A strand with backbone groups free to hydrogen-bond, surrounded by greasy side chains and scattered charges, asks a binder to satisfy polar and nonpolar chemistry in one small space. Here that site belongs to the HsdR second RecA-like helicase domain-containing protein, a type I restriction endonuclease protein from Gammaproteobacteria. All structures and outcomes below are computer predictions, untested by experiment.

Target sequence: MENSQQTINTKAEIMLEHFIPSVVNAKKLHGKAKGMVITQNIETAIRYYQAITRLLEAQGKPFKAVVAFSGDKTVDGIEYTEAGINGFPETKTRDKFNTDEYRLLIVPNKYLTGFDQPKLAAMYVDKKLQGVMAV

Starting binder: MLIFPVSFGDDIEETKKTSDEWMKSYPKELREKAKEKLKDAKSVEEFRKASIELVKELLEENQ

A model of the two together, with the target as the first chain:
């Protein structure tokens, strides 16, 4: 399975190693710029949320991430919903993502077009590059 | 994992410049495909929408 937890942890590190210097510290869009992490499915989105949140906490929580998906999903025997993960109702997710407190949105590909964010500066797409070296 | 530039304010010229800079790290075939998909964008909004469409296409091609 190409999205094992160890691989997801490593990719999350790489995503933040780009996003923080190149977007946040560079003050893209006058310090308002957002990023998105696009995953292949809901389980992977939940695993990225957990990895990214843990990494951000280790850095003193410079900002937060939100996740978006519909319904519930069981991962490692635990049932998750968007509201349960984020800590607010699904109807508030867009508004929260528009605040300075939240800089990353994590979404499965299926839900990508539901989030047209004018301040989006970067997307981090979870896929393996065909025929080339993955970095 | 791919890093896609999307939009940088209301300035299409700066957005395309940043896009060209970030695409230097892409494999040649992907860089050429991305440049072709994005070259005709006349506004930041068009560039953002084309970028999202390209990402969707890439994800569908490589289940």
């Amino acid at each position: 399975m190409e999205n094992s937890q160890q691989t997801i942890n490593t990719k999350a590190e790489i995503m933040l190693e780009h996003f923080i210097p190149s977007v946040v510290n560079a003050k893209k869009l006058h310090g308002k710029a957002k990023g998105m992490v696009i995953t292949q499915n809901i389980e992977t989105a939940i695993r990225y949320y957990q990895a990214i949140t843990r990494l951000l906490e280790a850095q003193g929580k410079p900002f937060k991430a939100v996740v978006a998906f519909s319904g519930d999903k069981t991962v490692d025997g635990i049932e998750y919903t968007e509201a349960g993960i984020n800590g607010f109702p699904e109807t508030k997710t867009r508004d929260k993502f528009n605040t300075d407190e939240y800089r990353l949105l994590i979404v499965p590909n299926k839900y990508l077009t539901g989030f047209d964010q004018p301040k989006l500066a970067a997307m981090y797409v979870d896929k393996k590059l065909q025929g080339v070296m993955a970095v | 994992m791919l890093i896609f530039p999307v939009s940088f304010g209301d300035d299409i010229e700066e957005t395309k410049k940043t896009s060209d800079e970030w695409m230097k790290s892409y494999p040649k075939e992907l860089r050429e495909k991305a440049k072709e998909k994005l070259k005709d964008a006349k506004s930041v909004e068009e560039f953002r929408k084309a970028s999202i469409e390209l990402v969707k296409e890439l994800l569908e091609e490589n289940q």

The 63-residue minibinder pairs its first strand with the target's strand at M123 and V125, and lays its third helix against target L112, T113 and D116. Every mutation is in the binder, and each mutant is built on and compared with the incumbent, the best design so far.

## Mutant 1: V6A

Q: What is the predicted binding outcome of V6A?

A: Unchanged binding, so the incumbent stays. In the loop after the binder's strand, valine touches target L120, A121, A122 and M123. Alanine gives up the last two but keeps the backbone hydrogen bond to A121, suggesting that valine's extra methyls are dispensable.

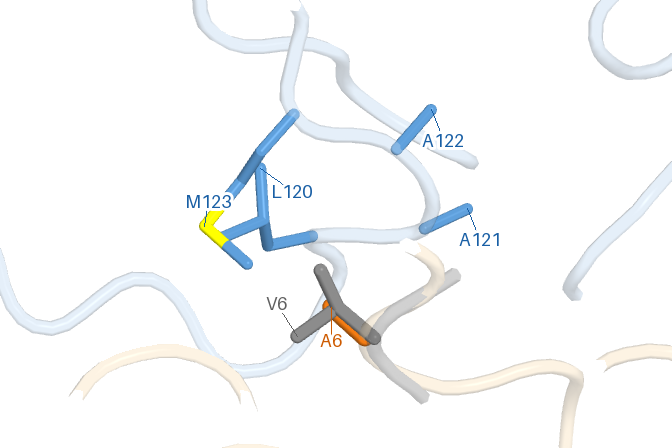
V6A beside target L120 to M123, with the old side chain gray, the new one orange and target residues blue. Each close-up shows one of several predicted models, with close polar atoms joined by dashes; only those that persist from model to model count as bonds in the text.

## Mutant 2: L58E

Q: Is L58E modelled as affinity-enhancing, affinity-reducing or neutral?

A: Affinity-reducing. This third-helix leucine has no lasting target contact, and glutamate forms a salt bridge with target K127. However, binder L2 loses target L129, and binder S7 loses its hydrogen bond to target P118. The new ion pair apparently cannot compensate.

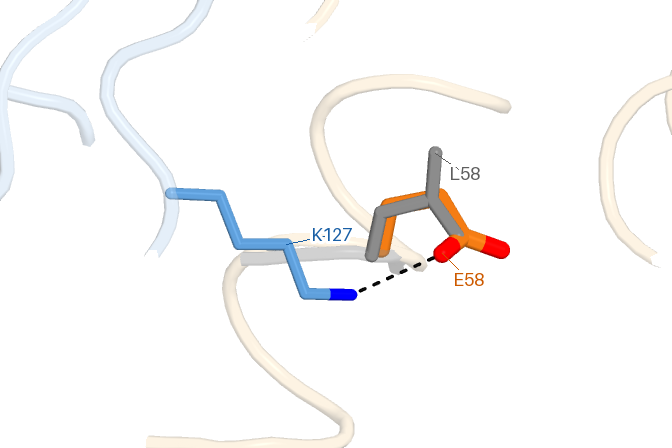
L58E with target K127.

## Mutant 3: L59F

Q: Is predicted binding enhanced by L59F?

A: Yes, enhanced, and this becomes the incumbent. Leucine, on the third helix, meets target N109, V125 and K127. Phenylalanine keeps all three and also reaches I38, T39 and Q40. The broad ring probably fills space that leucine leaves empty.

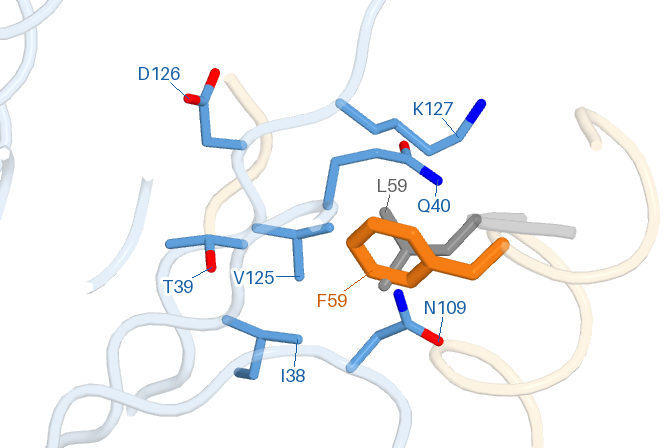
L59F among target I38, T39, Q40, N109, V125 and K127.

## Mutant 4: K56L

Q: Is K56L expected to be a stronger binder?

A: No, it should bind about as well, and K56 stays. The third helix trades lysine's hydrogen bond to target T113 for leucine's packing against N109 and L112, while binder V55 loses touch with L112. Gains and losses seem to cancel.

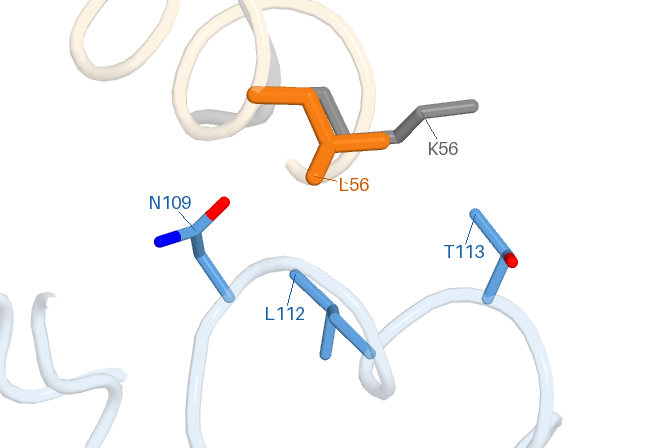
K56L near target N109, L112 and T113.

## Mutant 5: F4M, F8P and I52T

Q: Which way does computed affinity move with F4M, F8P and I52T together?

A: Upward, and all three join the incumbent. On the strand, M4 keeps its backbone pairing and packing with target M123 but drops V125. In the loop, P8 only grazes target K28, L29 and A121, whereas phenylalanine rested against K28 and A121. On the third helix, T52 keeps target L112 and M123 but leaves D116. Binder W22 gains target V23.

These mostly lighter contacts do not explain the gain, and no single mutation can take the credit.

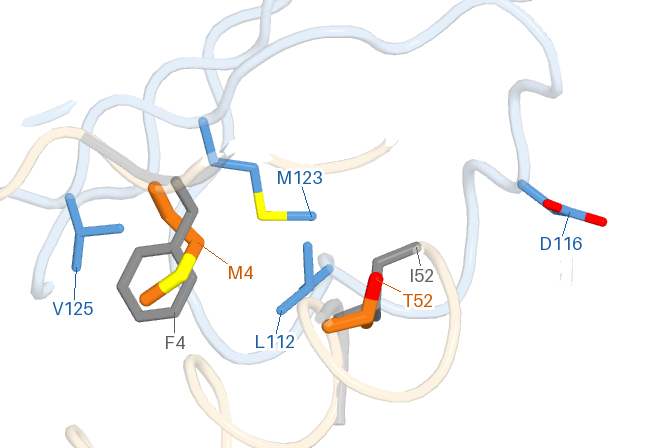
F4M and I52T with target L112, D116, M123 and V125.

## Mutant 6: L30W

Q: How does L30W affect modelled binding?

A: It impairs binding. Leucine, on the second helix, lies against target L129; tryptophan keeps that contact and adds V132. The contacts give no reason for the decline, though the bulky ring may fit poorly here.

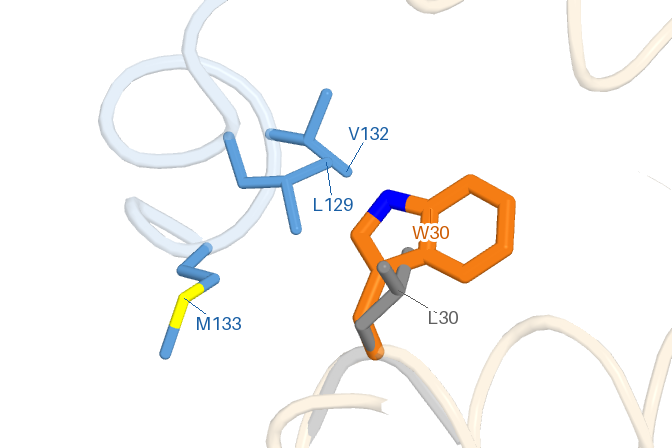
L30W beside target L129, V132 and M133.

## Mutant 7: P5Y

Q: Does the prediction class P5Y as affinity-enhancing, affinity-reducing or neutral?

A: Strongly affinity-reducing. The strand's proline just brushes target A121, while tyrosine stacks up against target H18 and hydrogen-bonds to it. Binder L2 and R48 gain contacts too, but binder S7 loses its backbone pairing with target L120, and binder W22 loses target V23 and A122. Making room for tyrosine, or losing proline's rigidity, may unsettle the neighbourhood.

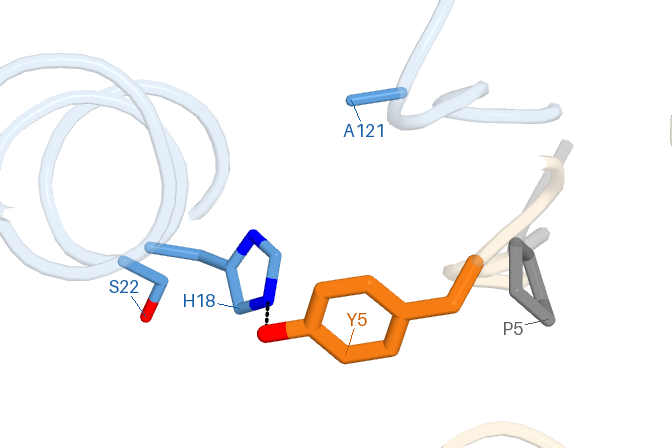
P5Y near target H18, S22 and A121.

## Mutant 8: S7G

Q: Does S7G enhance computed binding?

A: Yes, and it takes over as incumbent. Serine, in the loop, hydrogen-bonds to the backbone of target L120. Glycine has no hydroxyl, yet pairs backbone to backbone with both L120 and A121. Its flexibility plausibly lets the loop follow the target more closely.

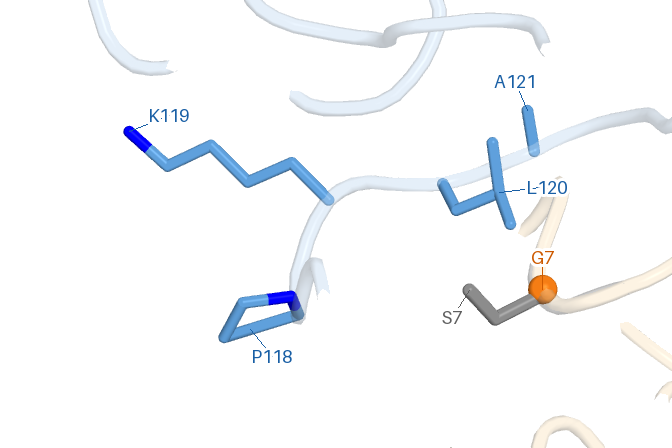
S7G alongside target P118 to A121.

## Mutant 9: T18E

Q: Is T18E predicted to bind more strongly?

A: No, much more weakly. Threonine, on the first helix, hardly meets target K28, and glutamate makes a salt bridge with it. Meanwhile binder T52 loses target M123. These changes hardly account for so large a drop, although stripping water from a charge can cost more than an ion pair returns.

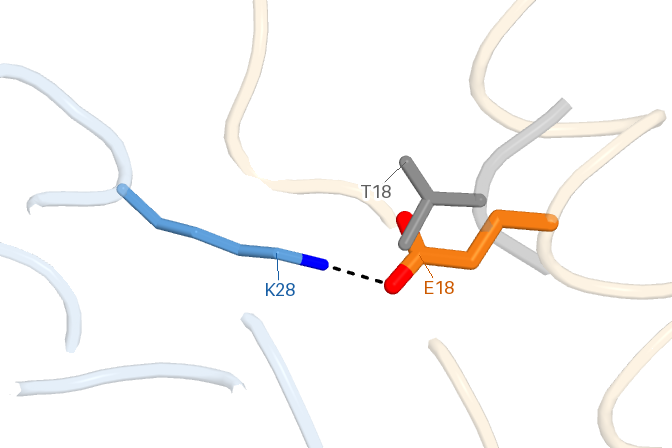
T18E with target K28.

## Mutant 10: F59Y

Q: Where does F59Y send the expected affinity?

A: Nowhere; it stays put, and F59 remains. Tyrosine keeps the ring's packing, touches target T39 and hydrogen-bonds to the backbone of target I38 and D126. Binder K56 also picks up target L112. The new bonds perhaps only repay the cost of taking the hydroxyl out of water.

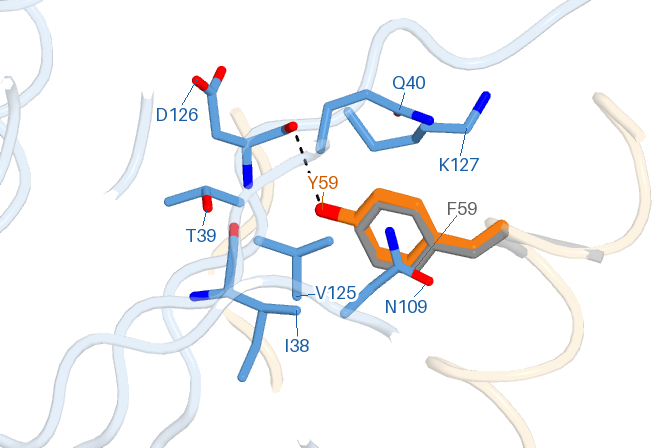
F59Y among target I38, T39, Q40, N109, V125, D126 and K127.

## Mutant 11: M1F

Q: What does M1F do to predicted binding?

A: It impairs binding severely. The N-terminal methionine lies on target I14 and M15. Phenylalanine keeps both and adds K11, while binder R48 stops packing against target Q117. The contacts leave the size of the loss unexplained; a rigid ring may suit this helical surface less than a flexible chain.

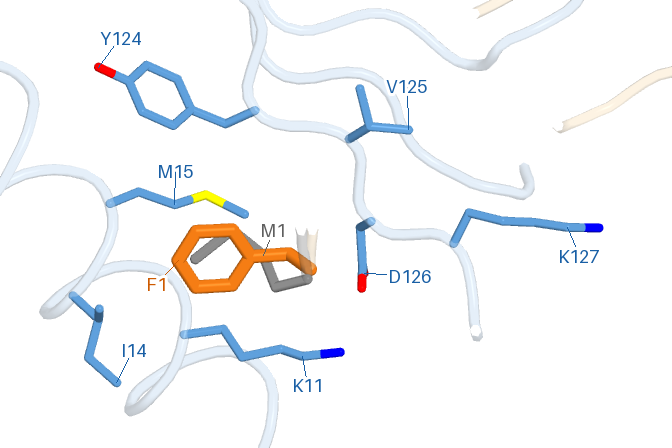
M1F beside target K11, I14 and M15.

## Mutant 12: I3K

Q: Is the computed effect of I3K affinity-enhancing, affinity-reducing or neutral?

A: Sharply affinity-reducing. Both side chains reach from the strand to target H18 and Y124. Binder M1 shifts from target I14 to Y124, and binder P27 gains target L129. Lysine likely brings an unpartnered charge into a spot suited to isoleucine, whose branched side chain also favors strands.

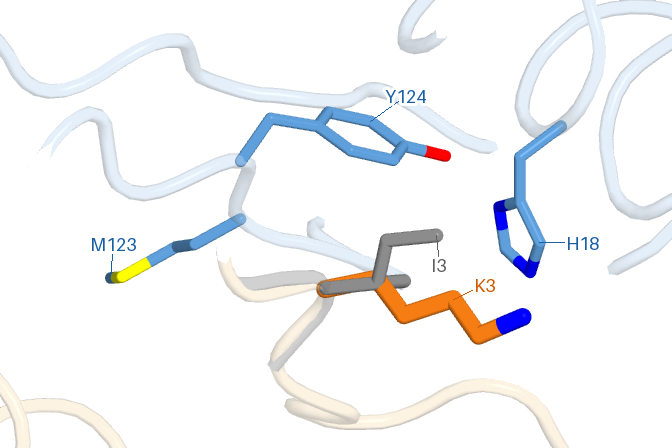
I3K with target H18, M123 and Y124.

## Mutant 13: V6A

Q: On the current incumbent, is modelled binding enhanced by V6A?

A: Yes, enhanced, and it is carried forward. Alanine loses target A122 but now keeps M123, along with L120 and the bond to A121. Binder P8 settles against A121, while G7 loses its bond there and T52 loses M123.

This mutation was neutral earlier. With G7 and P8 now next door, the loop may prefer a smaller side chain, though other intervening changes could matter too.

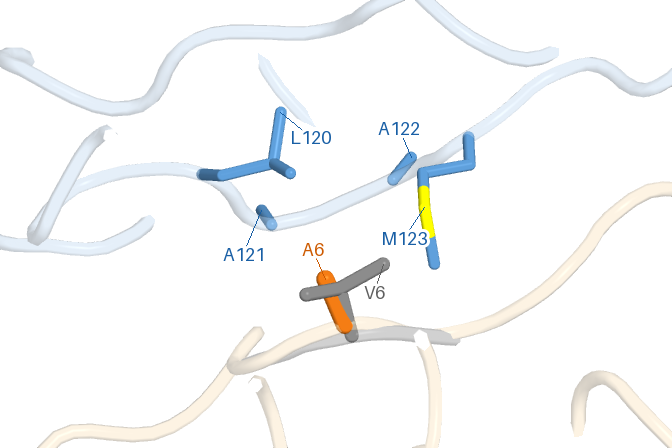
V6A beside target L120, A121, A122 and M123.

## Mutant 14: D10W

Q: Should D10W make a stronger binder, by prediction?

A: No, a far weaker one. The loop aspartate skims target L29 and H30. Tryptophan leans on target K28 instead, and binder W22 loses target V23. A large ring may disturb this loop, or the negative charge may be missed near the target's lysine.

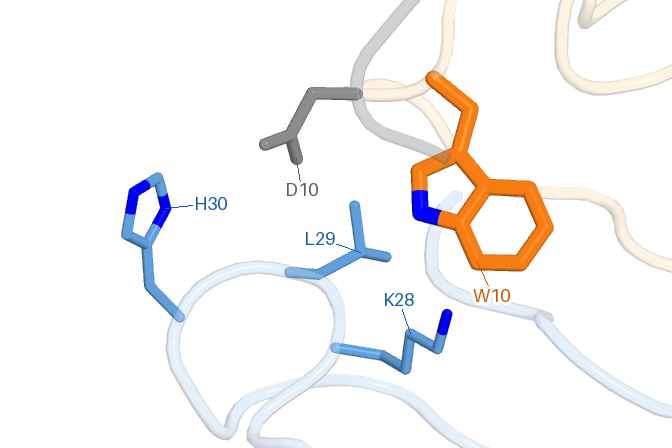
D10W near target K28, L29 and H30.

## Mutant 15: T18I, S51A and T52I

Q: In which direction do T18I, S51A and T52I move predicted affinity?

A: Neither; it holds level, and the incumbent stands. On the first helix, I18 firms up a faint contact with target K28. On the third, A51 is as marginal to target M123 as serine was, while I52 adds M123 to its contact with target L112. Binder D10 gains a hydrogen bond to target H30. The greasier set brings no net benefit, though individual effects could offset each other.

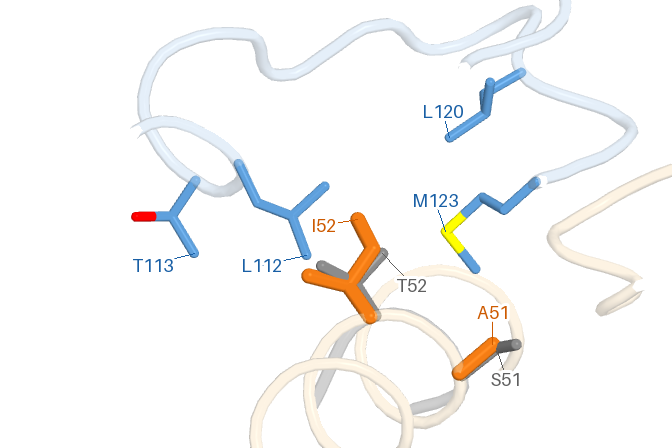
T52I and S51A near target L112, T113, L120 and M123.

## Mutant 16: K56L

Q: What binding outcome is computed for K56L in this background?

A: Unchanged binding, so lysine stays. Leucine swaps contact with target T113 for L112, and binder L30 and L58 both gain target M133. As before, the position seems to accept either a charged or a nonpolar side chain.

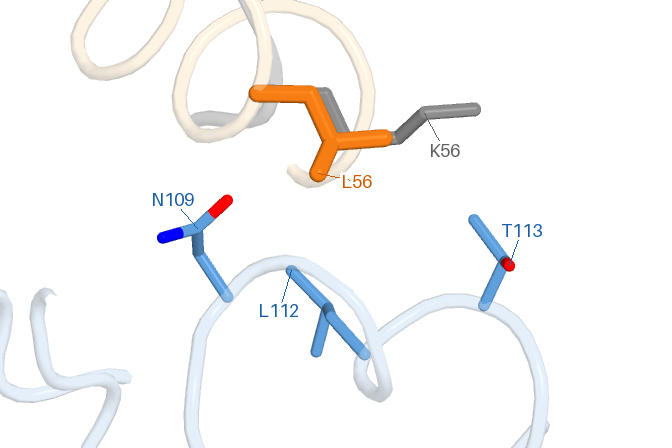
K56L with target N109, L112 and T113.

## Mutant 17: L2F, M4F and V55S

Q: Are L2F, M4F and V55S together predicted to be affinity-enhancing, affinity-reducing or neutral?

A: Heavily affinity-reducing. On the strand, F2 keeps leucine's contacts with target V125 and L129, and F4 adds V125 to M123. On the third helix, S55 retains only target M123, losing valine's L112 and V125. Binder K56 gains L112, but G7 loses its backbone bond to target L120. A small polar residue in this greasy patch is a plausible culprit, but the mutations are not tested separately.

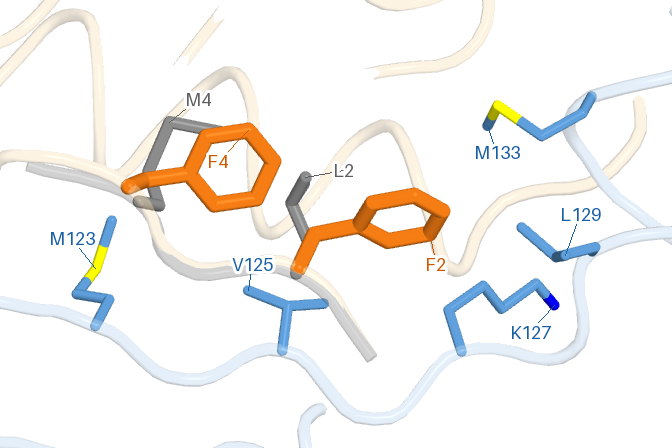
L2F and M4F near target M123, V125, K127, L129 and M133.

## The resulting design

The best design is mutant 13, carrying F4M, V6A, S7G, F8P, I52T and L59F. It is predicted to bind far better than the starting design, with a confidently modelled interface.

Final binder: MLIMPAGPGDDIEETKKTSDEWMKSYPKELREKAKEKLKDAKSVEEFRKASTELVKELFEENQ

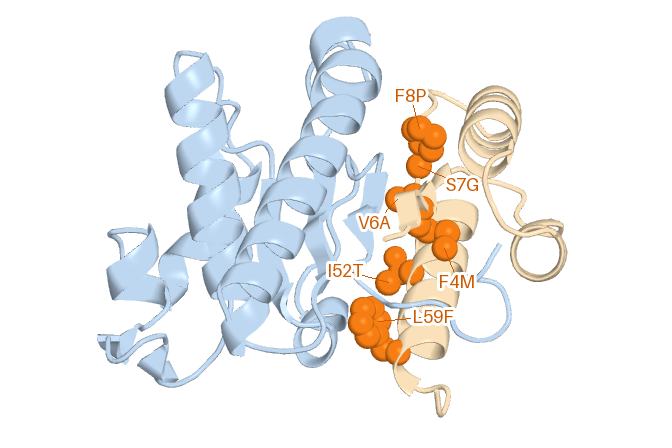
The whole final complex, with the target pale blue, the binder pale orange and side chains that differ from the start as orange spheres.

## What this target wants

The predictions favor a strand that pairs through binder positions 2 and 4 with target V125 and M123, followed by a compact loop whose A6 and G7 bond to the backbone of target A121 and L120. They favor methionine at binder position 1 against target I14 and M15, nonpolar isoleucine at 3 against target H18 and Y124, and proline at 5.

On the third helix, they favor an aromatic ring at binder position 59, phenylalanine or tyrosine, reaching target I38 to Q40. Binder V55 covers target L112, M123 and V125, and is probably best kept nonpolar, while position 56 accepts lysine or leucine. Binder R48, paired with target D116, and W22, against target H18, V23 and A122, also support the modelled interface, though neither is varied.

The predictions disfavor large aromatics at binder positions 1, 5, 10 and 30, lysine at 3, and glutamate at 18 or 58, even though both glutamates form salt bridges.